# A helical minibinder against a Cellulomonas anti-sigma factor antagonist

Target, an anti-sigma factor antagonist from Cellulomonas: MTAQRTTSFTQAVHDRAVVVHAHGELDVSGAPAFRQALQDAVAAGRPQVVVDLAEVTFLDSAGLSVVFGAQRMLPVSQSMVLANVPERMRRMLRLAAVESVVEVHGPGDPQPWLDGS

Starting minibinder, 65 residues: SSPEEEERREDIEFLIRLFKSLLKLIEEEKGNPENPFFYEGIKLFARIVRRQIIKLEEEEEEEQQ

Predicted starting complex, target first:
């Protein structure tokens, strides 16, 4: 018996951002829940949708495709940010040119979306 | 070969695997009318990855000349 995934999402709404705290694996099995979490965050109507990756243990093409899909459906008044990207993932994201589409921040980077909470 | 050349080859191989996985997702989502925005996202990502592969392959060719 293996409790192999525990992909989960929580949401924190701030004045200028909605932060989606992702946990676990963002892959094909977690993609439906991830899509729903991002759709809910977009519907909250804040200027930034921030995906917090601090507790993400695995991220692949399915997970990144959810991010790209959500970015494509954003109103022009909104933008998407990937926050607390673990260093082990940072090279992969840079290589895949993810930073050309969404804003990417590592752990310890400033978090301006929290200003004015 | 140098560490930089080996790293670039590893990067190209990674991007090719990523591209193949995106092509598989495109095929799987093609007939799914309930998620058109995510289908467009997959296609956009695949185009970006393909361009990155081409870019790195061109850089490798230039350095070998």
């Amino acid at each position: 018996m293996t409790a192999q995934r525990t992909t989960s999402f929580t949401q924190a709404v701030h004045d200028r951002a909605v932060v989606v705290h992702a946990h676990g694996e963002l892959d094909v099995s977690g993609a439906p829940a991830f899509r729903q979490a991002l759709q809910d965050a977009v519907a909250a109507g804040r200027p930034q949708v921030v995906v917090d990756l601090a507790e993400v243990t695995f991220l692949d093409s399915a997970g990144l495709s959810v991010v790209f899909g959500a970015q494509r459906m954003l109103p022009v008044s909104q933008s998407m940010v990937l926050a607390n990207v673990p260093e082990r993932m940072r090279r992969m994201l840079r290589l895949a040119a993810v930073e050309s589409v969404v804003e990417v921040h590592g752990p310890g980077d400033p978090q301006p979306w929290l200003d004015g909470s | 070969s140098s560490p930089e050349e080996e790293e670039r080859r590893e990067d190209i191989e990674f991007l090719i695997r990523l591209f193949k996985s995106l092509l598989k997702l495109i095929e799987e989502e093609k007939g799914n009318p309930e998620n058109p925005f995510f289908y467009e996202g997959i296609k956009l990502f695949a185009r970006i990855v393909r361009r990155q592969i081409i870019k790195l392959e061109e850089e490798e060719e230039e350095e070998q000349q």

The site is a largely helical surface. Binder helix 1 lies against target Ser61, Met92 and Leu95 and forms salt bridges with target Arg91. Binder helix 2 covers the target stretch from Leu64 to Met73 and reaches target Arg35, Ala96 and Ala97.

All structures and effects on binding described here are computed rather than measured. Each trial makes substitutions in the parent, the best binder design so far, and is compared with it.

## The target-facing side of helix 2

Trial 1 combines F38T/Q52W. Binder Phe38 rests on target Arg35, Val66 and Gly69, while binder Gln52 hydrogen-bonds to the backbone of target Leu95 and touches target Ala97. The variant is predicted to bind more weakly. It cannot be placed reliably on the target, and either the lost ring or the lost amide could be responsible.

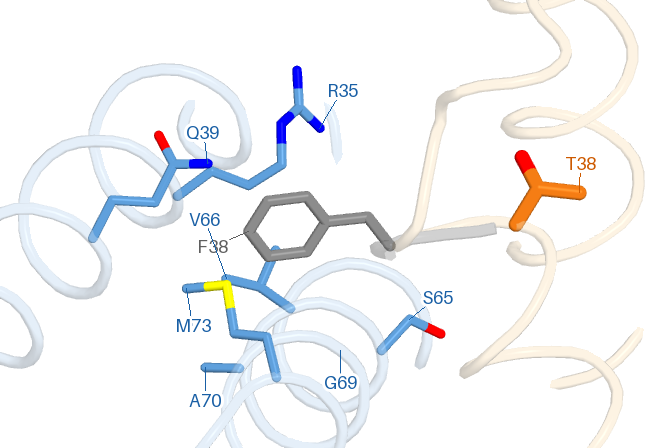
F38T laid onto the parent's pose near target Arg35, Val66 and Gly69, with the old side chain gray, the new one orange and target residues blue. Only one of the repeated predictions is pictured each time, with dashes for its possible hydrogen bonds; the text goes by what most predictions agree on, which may be fewer bonds.

Trial 2 makes Q52M alone, replacing the glutamine bonded to the target Leu95 backbone. Computed binding goes down, and the pose is uncertain. Methionine is similar in length but has no amide, which suggests that the hydrogen bond matters.

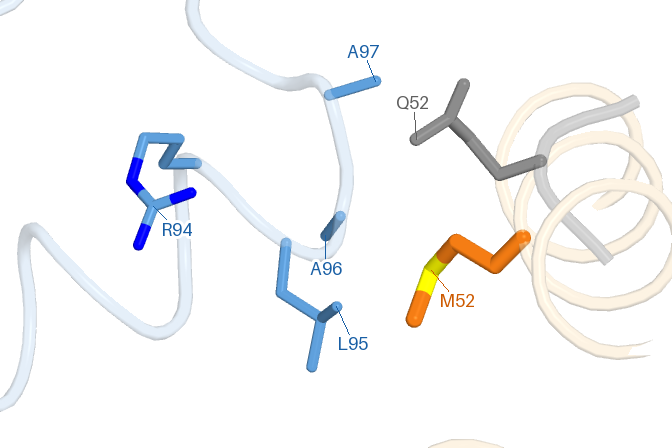
Q52M beside target Leu95, Ala96 and Ala97.

In trial 3, F37L replaces a ring lying against target Met73. The ranking is essentially unchanged, and the parent stays. Leucine keeps the same contact, so an aromatic side chain seems unnecessary here.

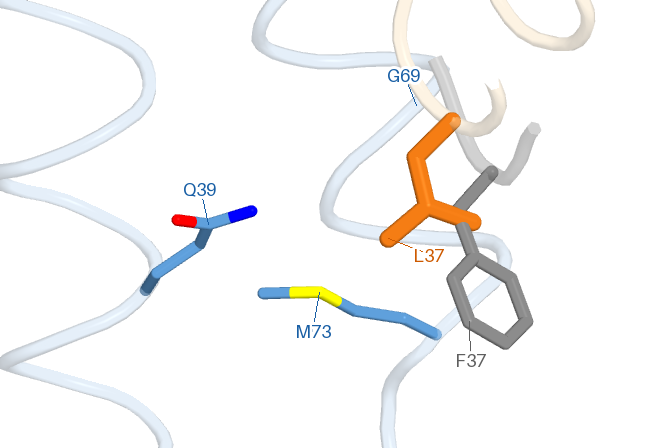
F37L with target Gln39, Gly69 and Met73.

Trial 4 introduces L44N where the binder leucine meets target Phe68. The variant ranks lower and has no dependable pose. A polar amide is probably a poor substitute for hydrocarbon against the phenyl ring.

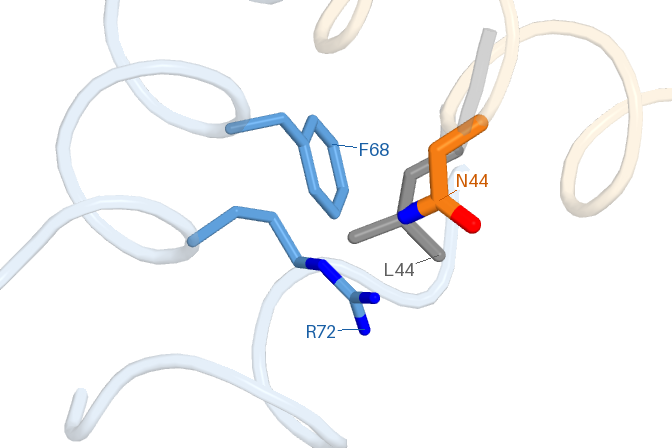
L44N near target Phe68 and Arg72.

## The loop and the start of helix 2

Trial 5 pairs N35A/F37T. Binder Asn35, in the loop, grazes target Arg35, and binder Phe37 contacts target Met73. This design is predicted to bind far more tightly and becomes the parent. Both new residues keep the old partners, but contacts change elsewhere: binder Leu25 reaches target Ser61, and binder Phe38 trades target Arg35 and Gly69 for Ala62 and Ser65. The smaller side chains may let the binder settle more favorably, though neither can be credited alone.

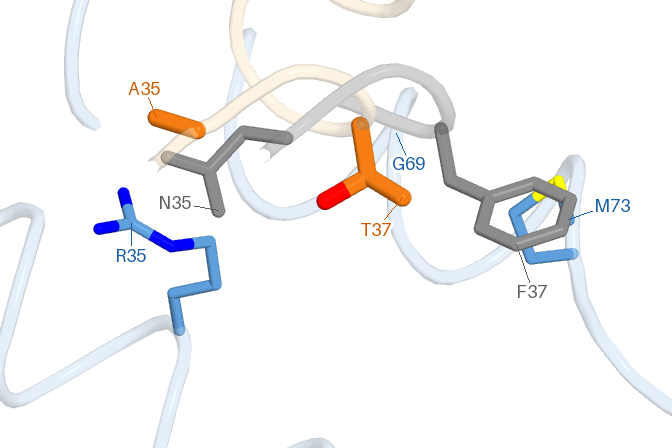
N35A/F37T with target Arg35, Gly69 and Met73.

Trial 6, E34D/A35L, alters two loop residues that only brush target Arg35. Computed binding falls steeply. Binder Asp34 has no stable partner, binder Leu35 reaches target Met73, and the pose shifts, costing binder Ser21 its hydrogen bond to target Ser61 and binder Phe14 its contact with target Leu95. The added bulk or the shortened acid may disturb how the loop seats the helices.

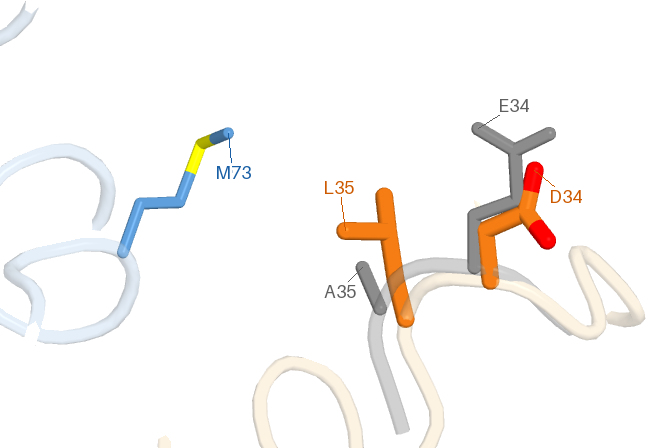
E34D/A35L near target Met73, with the parent laid onto the new pose.

## The surface around target Ser61 to Phe68

In trial 7, I48S replaces an isoleucine nestled against target Phe68 and Ala97. The variant ranks far lower, and its placement is unresolved. Serine is probably too small and polar to cover this hydrophobic patch.

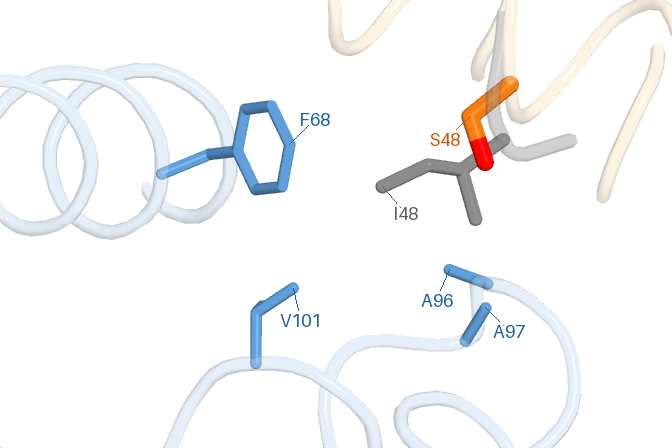
I48S among target Phe68, Ala96, Ala97 and Val101.

Trial 8 makes E40K/I42M. Binder Glu40 forms a salt bridge with target Arg72, and binder Ile42 touches target Ser65. The pair is predicted to bind much more weakly. Binder Lys40 finds no lasting contact, binder Met42 meets target Gly69, and a shift in pose takes binder Leu22 and Leu25 off target Ser61. Reversing a charge beside arginine is a plausible cause, but its effect cannot be separated from that of the methionine.

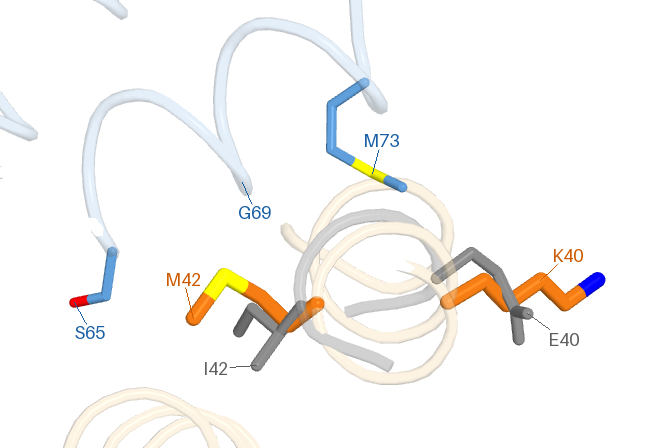
E40K/I42M near target Ser65, Gly69 and Met73, with the parent laid onto the new pose.

Trial 9 introduces F45L, where the binder ring contacts target Ser61, Leu64, Phe68 and Ala96. Computed binding goes up, and the substitution is carried forward. Leucine retains only target Leu64 and Phe68, so the contacts alone do not explain the gain. A smaller hydrophobic side chain may fit between the helices with less strain.

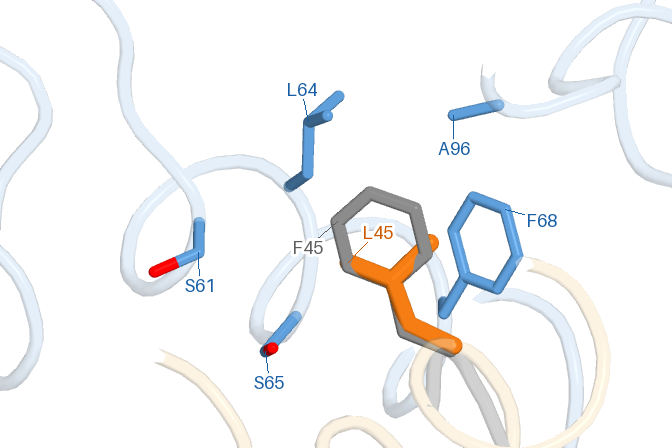
F45L among target Ser61, Leu64, Phe68 and Ala96.

## The middle of helix 1

In trial 10, L18M changes a leucine that leans on target Ser61. The variant ranks higher and becomes the parent. Binder Met18 now contacts target Met92, and binder Leu45 picks up target Ser61, although the hydrogen bond from binder Ser21 to that serine is lost. The flexible, unbranched methionine appears to reach a more suitable nonpolar partner.

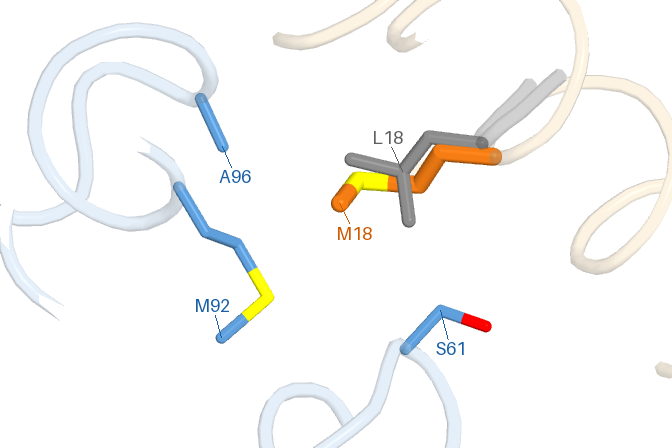
L18M with target Ser61, Met92 and Ala96.

Trial 11 makes K20R at a position with no persistent target contact. Computed binding is about level, and the substitution is not kept. Arginine also stays clear of the target, consistent with a charge-preserving exchange outside the interface.

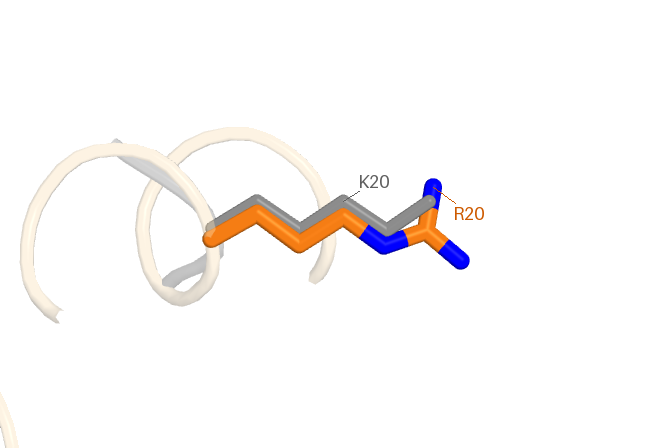
K20R, with no target residue close enough to be drawn.

## The central turns of helix 2

Trial 12 combines F38D/I48V. In this parent, binder Phe38 sits among target Ala31, Arg35, Ala62, Ser65 and Val66, and binder Ile48 touches target Phe68. The design is predicted to bind far more weakly. The valine still reaches target Phe68, whereas the aspartate merely skims target Arg35. Replacing the ring with a short acid on a largely nonpolar patch is the likelier cause, though the valine may contribute.

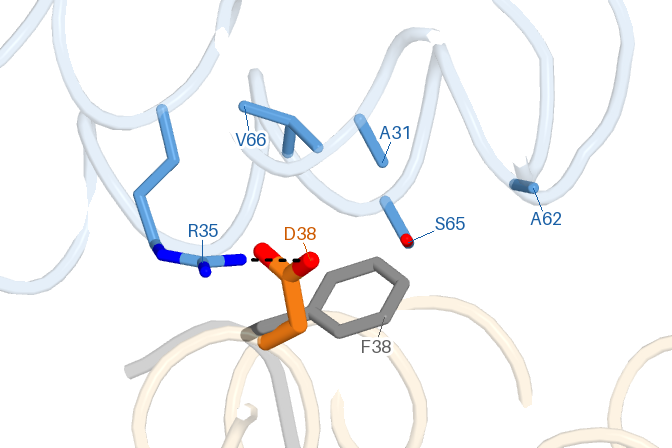
F38D with target Ala31, Arg35, Ala62, Ser65 and Val66.

Trial 13, G41T, adds a side chain where binder glycine lightly touches target Ser65, Phe68 and Gly69. Computed binding drops sharply. Threonine presses on target Phe68 and Gly69, while binder Phe38 loses target Ala31 and Ala62, and binder Ile42 loses target Ser65. Glycine probably permits a close approach of the helices that a branched residue obstructs.

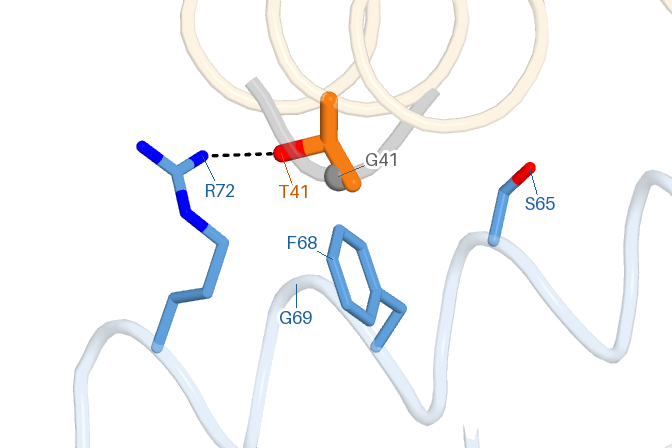
G41T facing target Ser65, Phe68 and Gly69.

Trial 14 makes L44M/I48L. Both binder residues contact target Phe68, and the leucine also meets target Arg72. The variant ranks about the same, so the parent is retained. Binder Met44 keeps both partners, and binder Leu48 adds target Ala96 and Ala97. The patch seems to tolerate this pair of similar hydrophobic residues without rewarding the extra contact.

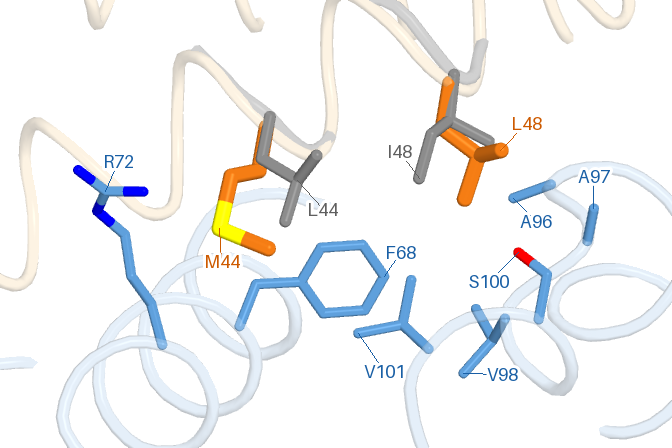
L44M/I48L with target Phe68, Arg72, Ala96 and Ala97.

## The interface edges and neighboring hydrophobic patches

In trial 15, L56V shortens a helix 2 residue that has no stable contact with the target. The variant is predicted to bind more weakly. Valine makes no such contact either, so the interface offers no direct explanation. Its lower helix propensity is one possibility.

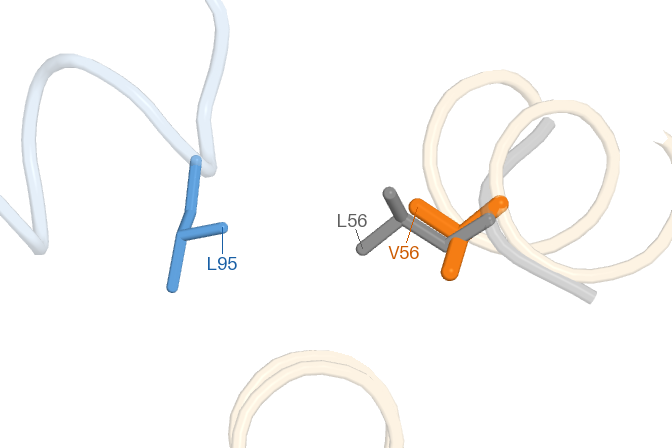
L56V with target Leu95.

Trial 16 pairs E10Y/T37K. Binder Glu10 just reaches target Arg91, and binder Thr37 grazes target Gly69. Computed binding goes down. The tyrosine has no steady partner, while the lysine lies against target Met73. Both substitutions make the binder's charge more positive, which may be unfavorable at a site bordered by arginines.

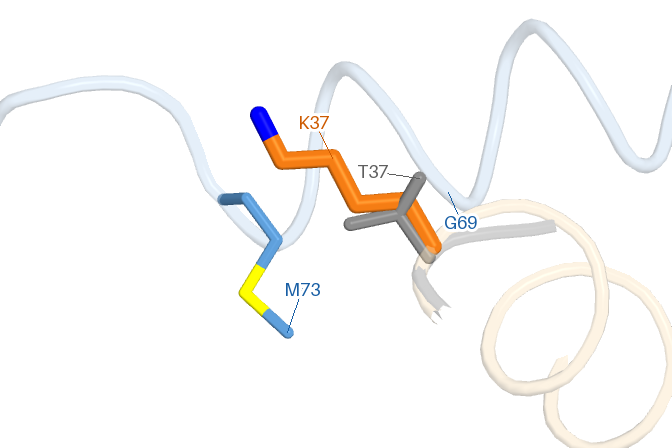
T37K near target Gly69 and Met73.

Trial 17 makes L15Q/F38L. Binder Leu15 contacts target Leu95, and binder Phe38 occupies the patch around target Ala31, Ala62 and Val66. The design ranks far lower, and no reliable pose emerges. Each substitution removes nonpolar surface from a separate contact, so either or both could account for the loss.

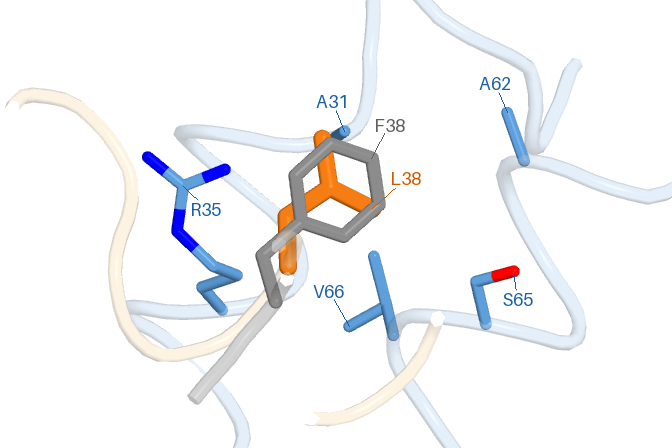
F38L laid onto the parent's pose among target Ala31, Arg35, Ala62, Ser65 and Val66.

## The whole interface

The best design is the one from trial 10, carrying L18M/N35A/F37T/F45L. It is predicted to bind far more tightly than the starting design, and its interface is modelled with confidence.

Its sequence: SSPEEEERREDIEFLIRMFKSLLKLIEEEKGNPEAPTFYEGIKLLARIVRRQIIKLEEEEEEEQQ

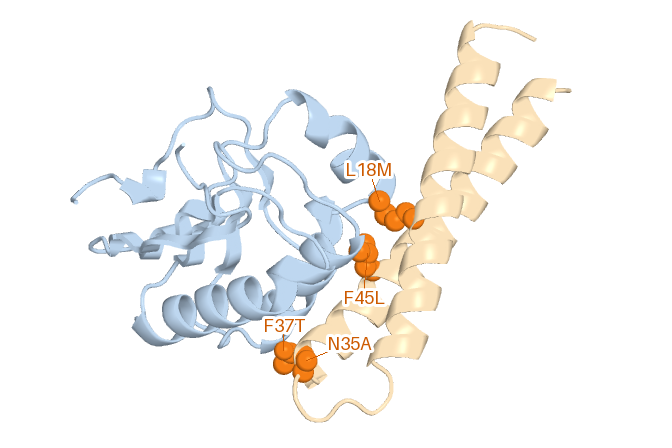
The final complex, with the target pale blue, the binder pale orange and the side chains that differ from the start as orange spheres.

The predictions favor a closely fitted hydrophobic face with polar contacts at its edges. On helix 1, binder Phe14, Leu15 and Met18 cover target Met92 and Leu95, with methionine preferred to leucine at position 18. Binder Asp11 pairs with target Arg91, and binder Leu22 and Leu25 rest on target Ser61 and Ala62, though these three binder positions are untested.

On helix 2, the favored binder has medium-sized hydrophobic residues at 44, 45 and 48 around target Phe68, with leucine preferred to phenylalanine at 45. It keeps glycine at 41 and a glutamine at 52 that bonds to the target backbone. Phenylalanine at binder position 38 also appears important, although every replacement comes with a second substitution. Alanine at binder position 35 and threonine at 37 are favored as a pair.

The predictions argue against small polar residues facing target Phe68, added bulk at binder position 41, valine at binder position 56 and, more tentatively, trading the binder's acids near target arginines for neutral or basic residues. On this surface, computed binding seems to depend more on how well a side chain fits than on how much of the target it touches.